Design review of a minibinder against the DUF721 domain-containing protein of Corticibacter populi

Target sequence: MRLEQIVQRSPLLAQLAQQAGQAARLLELVRPLLPVALRSTVQAGPVEGEQWCLIVPNSAAAAKLRHLSPDLLAHLQAHWQAQRAASAPGQDPASALPTLPRITQLRLRIGSAQGQPPVAGEQK

Starting binder sequence: NSPEEKEEIERFFSQFMLFFLLVYEEEKDPEIRRKYMEAFKEFYEAFMEAMREMEEEEEEEEEEN

A model of the two together, with the target as the first chain:
Amino acid sequence: MRLEQIVQRSPLLAQLAQQAGQAARLLELVRPLLPVALRSTVQAGPVEGEQWCLIVPNSAAAAKLRHLSPDLLAHLQAHWQAQRAASAPGQDPASALPTLPRITQLRLRIGSAQGQPPVAGEQK
Amino acid sequence: NSPEEKEEIERFFSQFMLFFLLVYEEEKDPEIRRKYMEAFKEFYEAFMEAMREMEEEEEEEEEEN
């Protein structure tokens, strides 16, 4: 297949693929902390600075995720600190993995692939 | 073999499409939006070509048998 080659030829597509891969890795880090009902319905959105966007299907899911946010952020912070220690001088670069960004905030967005349409004015 | 390859291609396409829509929806600069659409059309054409190649392989096997 040529899909990966097409993506690599286009700077815009390569950037999107990198962002999508990064978001997927972040989601896999937090997925075990999620209740079963959320594990299949939460989608990973983009990282913007130190803020990571998560997409949820409805406001009830958003409320559950908001309640979990301190635990999710603590877990992400612990992984980020472990990453920094692994990147110290003297580490074997042959097994180096792309590093994940530091995440200090979660932004929850309702909608997209399966959600209810938001009521006018509710998103702002 | 072939089912696994098809699933991998479909999964890659679905994940890429989701991210494209999220980024495209928030982009307001018309020139950048146009470049995203041009790149996406190229990606979509590659996806359709991959699916078509799989169908051609199936047809060739059936005709030889």

Every verdict on binding here comes from a predicted interface, so structures and outcomes alike are computed rather than measured.

Step 1. The predicted interface with the target after binder mutations F19M, E42Y and F43Y is plausibly less stable. The first replaces a ring on helix 1 with a flexible chain, and the others put two tyrosines on helix 2. Neither design can be placed reliably on the target, so contacts offer no explanation. The starting binder remains the running best.

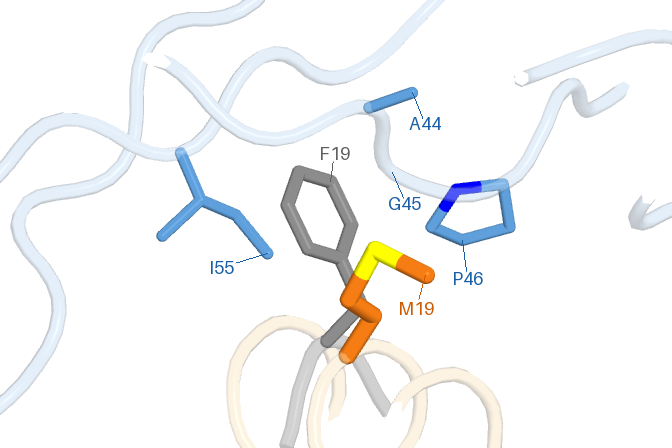
F19M near target A44, G45, P46 and I55, with the old binder laid onto the new pose, the old side chain gray, the new one orange and target residues blue. Throughout, dashed lines are the polar contacts of just the one model drawn; the description keeps to bonds found in a majority of the models.

Step 2. In this binder, F19L, E26L and E42M are predicted to reduce binding. Helix 1 trades a ring for a smaller leucine, and each helix exchanges an acid for a hydrophobic side chain. The binding position is still uncertain, so the cause is unknown, and the mutations are dropped.

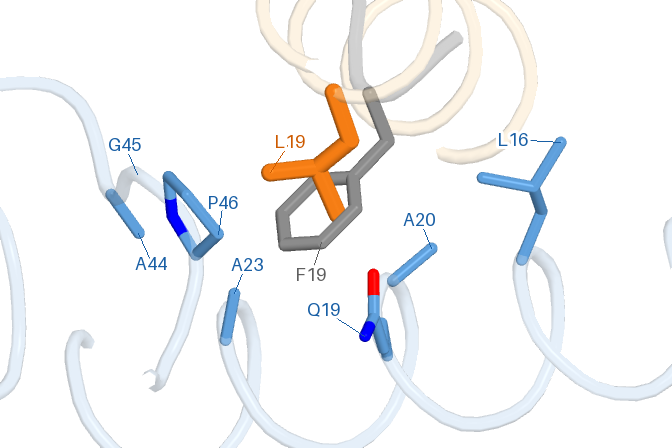
F19L with target L16, Q19, A20, G45 and P46.

Step 3. Were the binder to take on I9V, A39S and E49Q, the expected result would be a loss of binding. These modest changes shorten a side chain on helix 1, and add a hydroxyl and remove a charge on helix 2. Again there are no dependable contacts to interpret, and the starting binder stays.

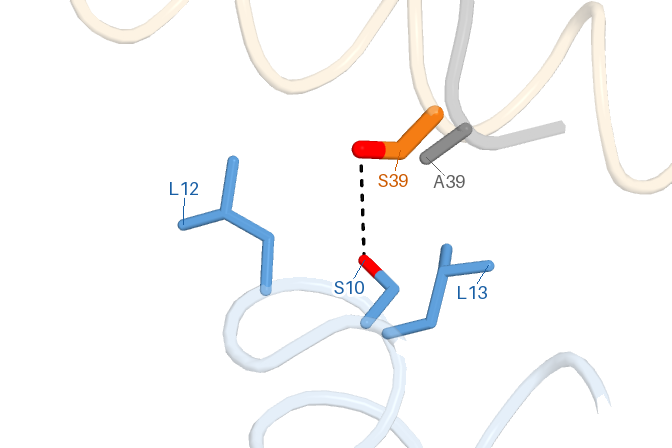
A39S with target S10, L12 and L13.

Step 4. When introduced into this binder, F19M, L21I and V23Y improve predicted binding to the target. A well-defined pose now appears. On helix 1, M19 rests against target Q19, A20, G45 and P46, Y23 covers target L16, Q19 and P46, and I21 meets target A113. The flexible methionine and broad tyrosine plausibly suit the junction between a target helix and strand. F19M also appears in the unsuccessful step 1, however, and no single mutation can take the credit. All three are carried forward.

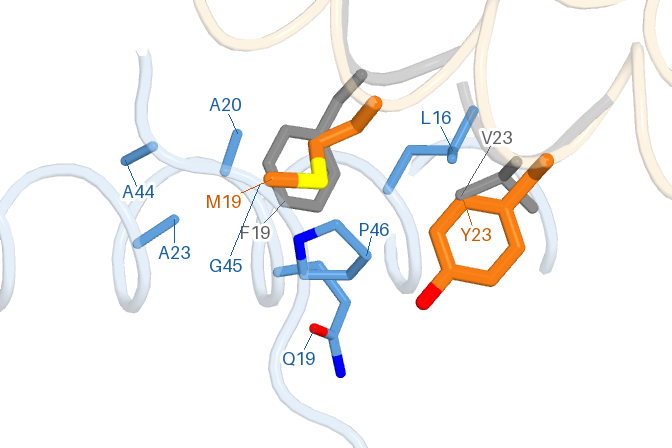
F19M and V23Y with target L16, Q19, A20, G45 and P46.

Step 5. Against the running best, the combination of F16V, M17K and L22F on helix 1 likely wins on predicted binding. Binder L22 reaches only target P46, whereas F22 also reaches C53 and R109, suggesting room for a ring there. Binder V16 keeps target A17 but gives up L13 and L16, and K17 only grazes target Q114. Elsewhere, binder F12 gains target V7, M19 gains target L16 and E42 pairs with target R9, while binder Q15 and A46 lose contacts. The three mutations are kept, their separate contributions unresolved.

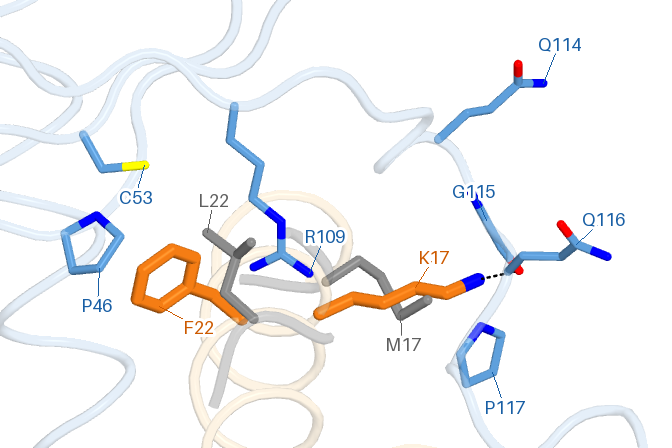
L22F and M17K with target P46, C53, R109 and Q114.

Step 6. With A50D, the binder appears in the model to bind the target more tightly. A50, on helix 2, has no lasting contact. D50 sits against target M1 and R2, hydrogen-bonds to the backbone of R2 and L3, and forms a salt bridge with R2. Aspartate probably suits this site because the start of a helix exposes backbone NH groups and favors a nearby negative charge. Binder A46 and E49 also close onto this region, although E42 loses its bridge to target R9. A50D joins the running best.

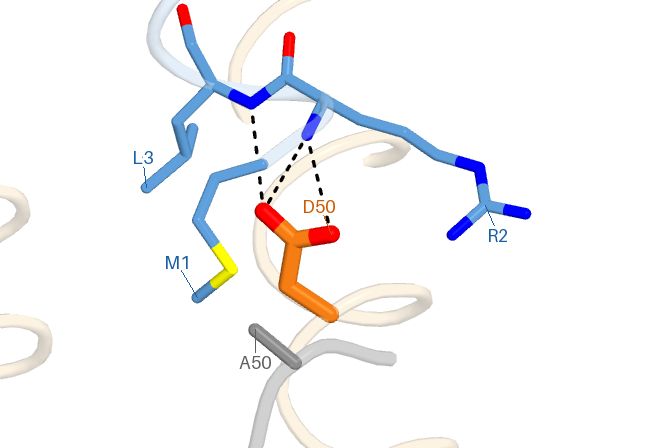
A50D with target M1, R2 and L3.

Step 7. The modelled interface after K35F and E53L, both on helix 2, is plausibly as stable as before. F35 settles onto target L12, which K35 only brushes. L53 cannot keep the salt bridge from E53 to target R2, and binder D50 loses its own bridge as well. A close approach between the acids of binder E26 and target E48 also disappears. Gains and losses may cancel, or each may matter little. Neither mutation is kept.

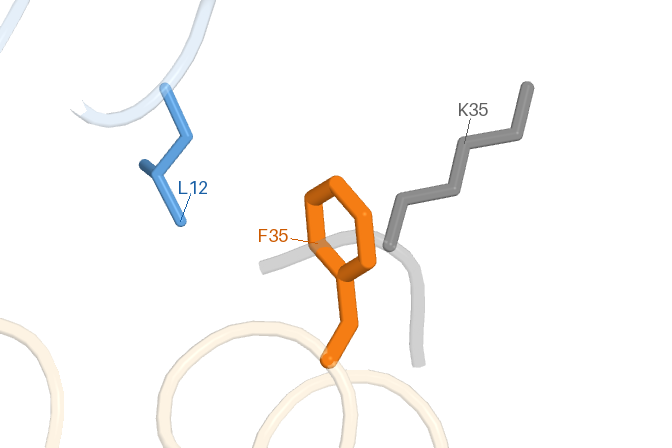
K35F with target L12.

Step 8. In this binder, M19Q reduces computed binding. The glutamine on helix 1 still meets target Q19, A20 and P46, but lacks the methionine's contacts with target L16 and G45. A new hydrogen bond from binder Y23 to target Q19 does not compensate. Glutamine and methionine are similar in length, so the likely problem is a polar amide in a largely nonpolar site. Binder M19 stays.

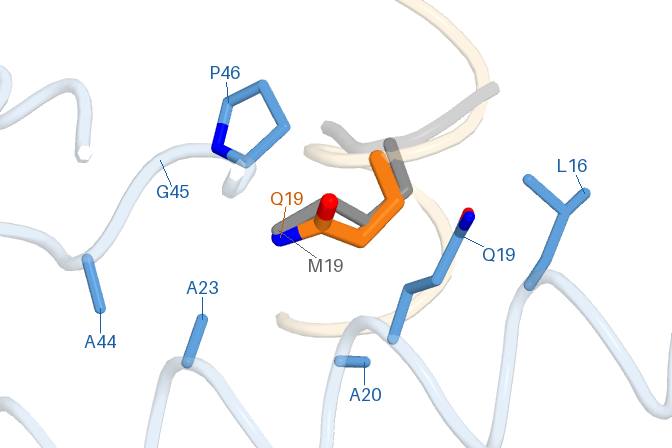
M19Q with target L16, Q19, A20, G45 and P46.

Step 9. Were helix 2 to take on F43M and D50N, the predicted result would be weaker binding. M43 meets target L3, V7 and L13, just as F43 does. N50, however, only skims target M1, R2 and L3, without the aspartate's hydrogen bonds or salt bridge, and binder A46 and E49 come away from target R2. The contacts point toward the missing charge, though the missing ring may also contribute. The running best is unchanged.

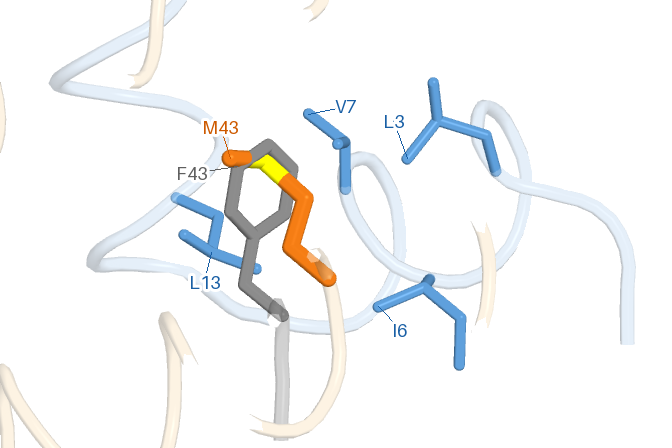
F43M with target L3, I6, V7 and L13.

Step 10. When introduced together, Q15M, A39L and M54I are expected to impair binding to the target. On helix 1, M15 makes firmer contact with target A20 than the glutamine does. On helix 2, L39 keeps the alanine's partners, target L12 and L13, while I54 loses a faint contact with target M1. Binder L18 gains target A113, and E42 loses target I6. These small exchanges do not clearly explain the decline, and the mutations are discarded.

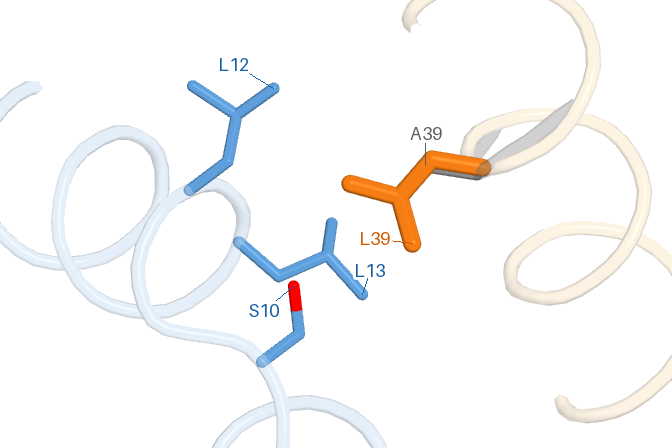
A39L with target S10, L12 and L13, the old binder superimposed on the new pose.

Step 11. Against the running best, E53A likely ties on predicted binding. Removing this helix 2 acid breaks its salt bridge to target R2, and the bridge from binder D50 goes too. As in step 7, their loss carries no evident cost, perhaps because water competes well for exposed charges. This suggests that D50 owes much of its value to its backbone hydrogen bonds. E53 is retained.

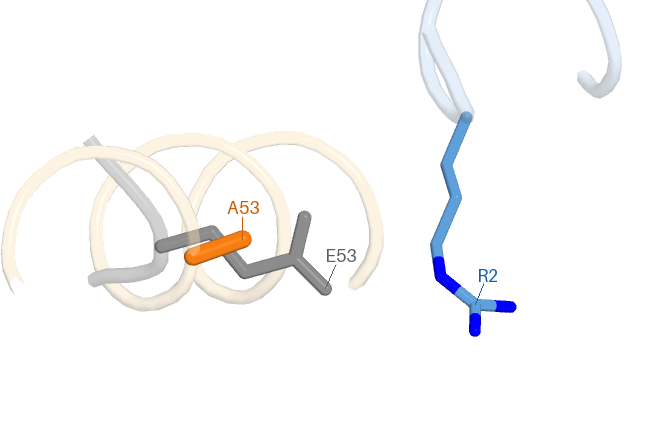
E53A with target R2.

Step 12. With F43E, the binder is predicted to bind the target far less tightly. F43, on helix 2, fills a hydrophobic patch formed by target L3, V7 and L13. E43 keeps L13 and hydrogen-bonds to target S10, but leaves L3 and V7. The pose shifts, and binder A39, E42 and A46 lose target L13, I6 and R2, respectively. One hydrogen bond probably cannot repay the loss of the ring and the cost of a charge beside nonpolar groups. F43 stays.

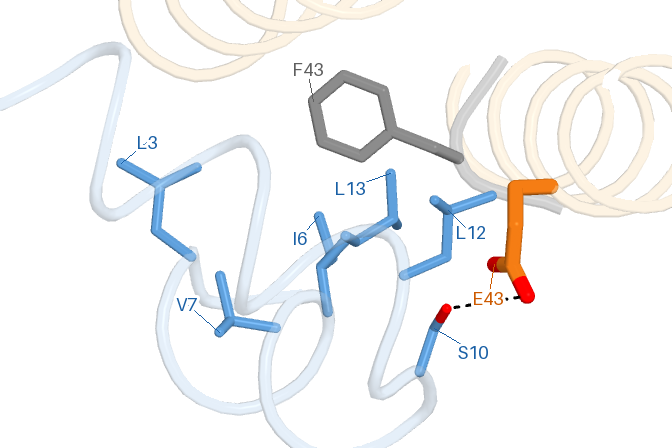
F43E with target L3, V7, S10 and L13.

Step 13. The computed interface after A46D and D50I is plausibly less stable. Together they move an acid one turn back along helix 2. D46 meets target I6 instead of the alanine's partners, R2 and L3. I50 makes only glancing contact with target M1 and I6, and the aspartate's hydrogen bonds and salt bridge are gone. The acid's exact placement seems to matter, although the two mutations are not separated. Both are dropped.

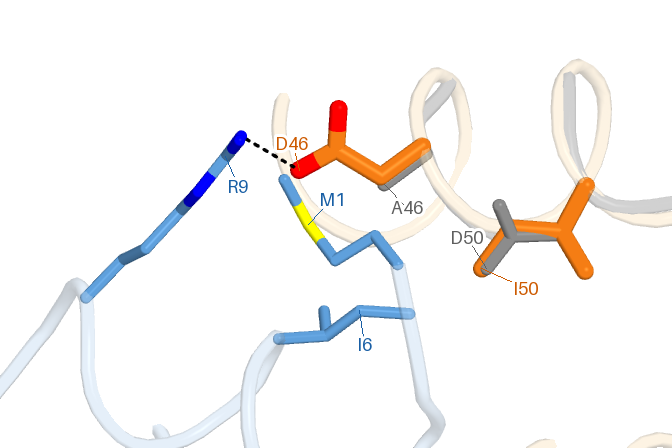
D50I and A46D with target M1, I6 and R9, the old binder overlaid on the new pose.

Step 14. In this binder, L18I and Y23R on helix 1 boost predicted binding. R23 gives up the tyrosine's contact with target P46 but keeps L16, hydrogen-bonds to target Q19 and forms a salt bridge with target E48. Arginine plausibly suits this mixed surface, with a stem for packing and a charged tip for polar partners. I18 keeps target Q43 and releases I55, which binder F22 picks up. The pair enters the running best and shares the credit.

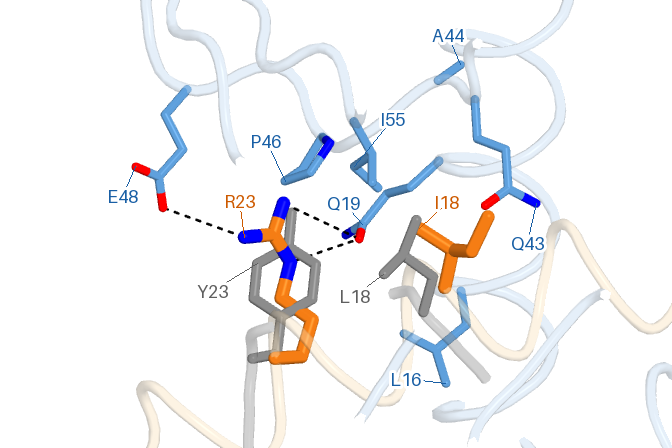
Y23R and L18I with target L16, Q19, Q43, E48 and I55.

Step 15. Were the binder to take on E26K and A39I, the modelled result would be an improvement in binding. On helix 1, E26 lies close to the like charge of target E48, and K26 turns that probable repulsion into a salt bridge. On helix 2, I39 brings more nonpolar surface than alanine to target L12 and L13. Binder R23 loses its bridge to target E48 but gains L12, I18 reaches target I55, and F20 takes over from binder Y36 on target L16. Either mutation could be responsible, and both are carried forward.

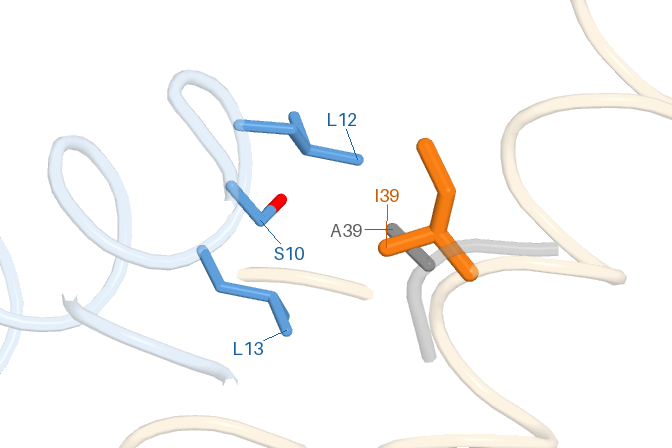
A39I with target S10, L12 and L13.

Step 16. When introduced into this binder, F20H, E25D and E49K impair predicted binding. On helix 1, the more polar H20 retains little of the phenylalanine's contact with target L16, and the shorter D25 loses the salt bridge to target R109. On helix 2, K49 loses the glutamate's packing and salt bridge with target R2, which may now repel it. Binder D50 also loses its hydrogen bond to the backbone of R2. Each mutation has a plausible cost, and none is kept.

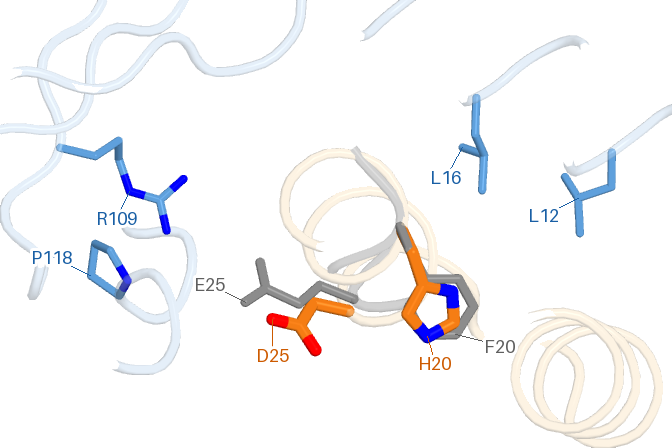
F20H and E25D with target L12, L16, R109 and P118.

Step 17. Against the running best, the set of Y24A, K41A and F43I likely loses on predicted binding, and by a wide margin. On helix 2, I43 holds only target L13, where F43 also spans L3 and V7. Binder I9, V16 and R23 each lose a contact too. The shorter reach at position 43 echoes step 12 and is a likely cause. Binder positions 24 and 41 have no consistent target contact before or after, but trimming them could affect the binder's own fold. The mutations are discarded.

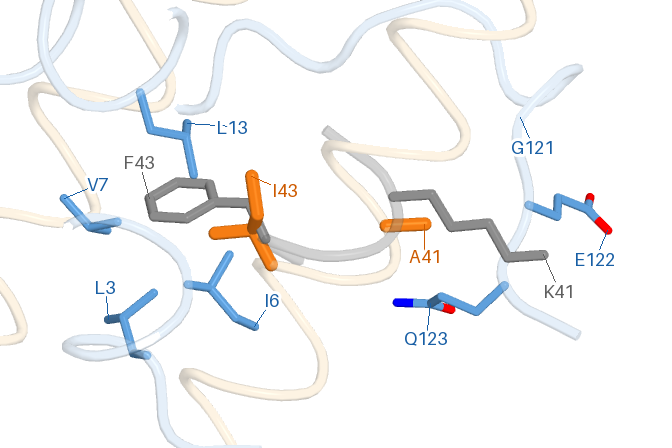
F43I and K41A with target L3, I6, V7, L13 and E122.

The best design overall comes from step 15, and its predicted binding is far better than that of the starting binder, with a confidently modelled interface. It carries F16V, M17K, L18I, F19M, L21I, L22F, V23R, E26K, A39I and A50D.

Final binder sequence: NSPEEKEEIERFFSQVKIMFIFRYEKEKDPEIRRKYMEIFKEFYEAFMEDMREMEEEEEEEEEEN

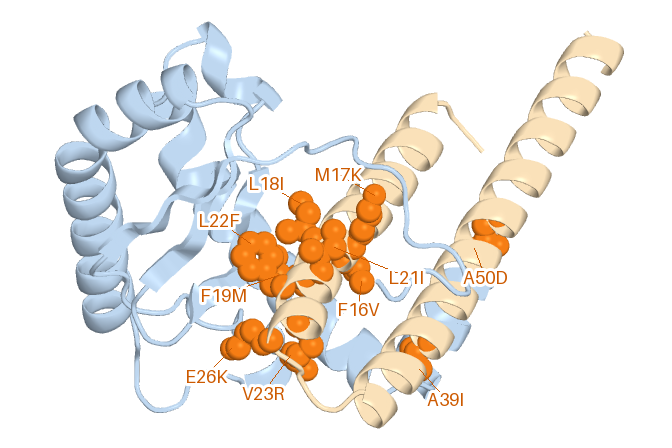
The whole final complex, with the target pale blue, the binder pale orange and the side chains that differ from the start as orange spheres.

The predictions favor a binder with a hydrophobic center and well-placed charges at its edges. Single mutations give the clearest evidence at three binder positions. Position 43 favors a large nonpolar side chain across target L3, V7 and L13, and every design that replaces its phenylalanine fares worse. Position 19 favors methionine over glutamine between target L16, A20, G45 and P46. Position 50 favors an aspartate that reaches the backbone of target R2 and L3.

Support for the other binder positions comes from grouped mutations and is less certain. It favors a ring at 22 against target P46, C53, I55 and R109, arginine at 23 beside target L16 and Q19, and lysine at 26 opposite target E48. It also favors keeping F20 on target L16, E25 by target R109 and E49 by target R2. Isoleucine at 39 fits against target L12 and L13, though leucine there belongs to a losing set, so bulk alone is no guarantee.

The predictions argue against a charge at binder position 43, a polar amide at 19, removal of the acid at 50 and, more tentatively, like charges facing target E48 or R2. They also caution against valuing every salt bridge equally: binder E53 can give up its bridge with no clear change in predicted binding, while both of the largest losses pull position 43 away from target L3 and V7.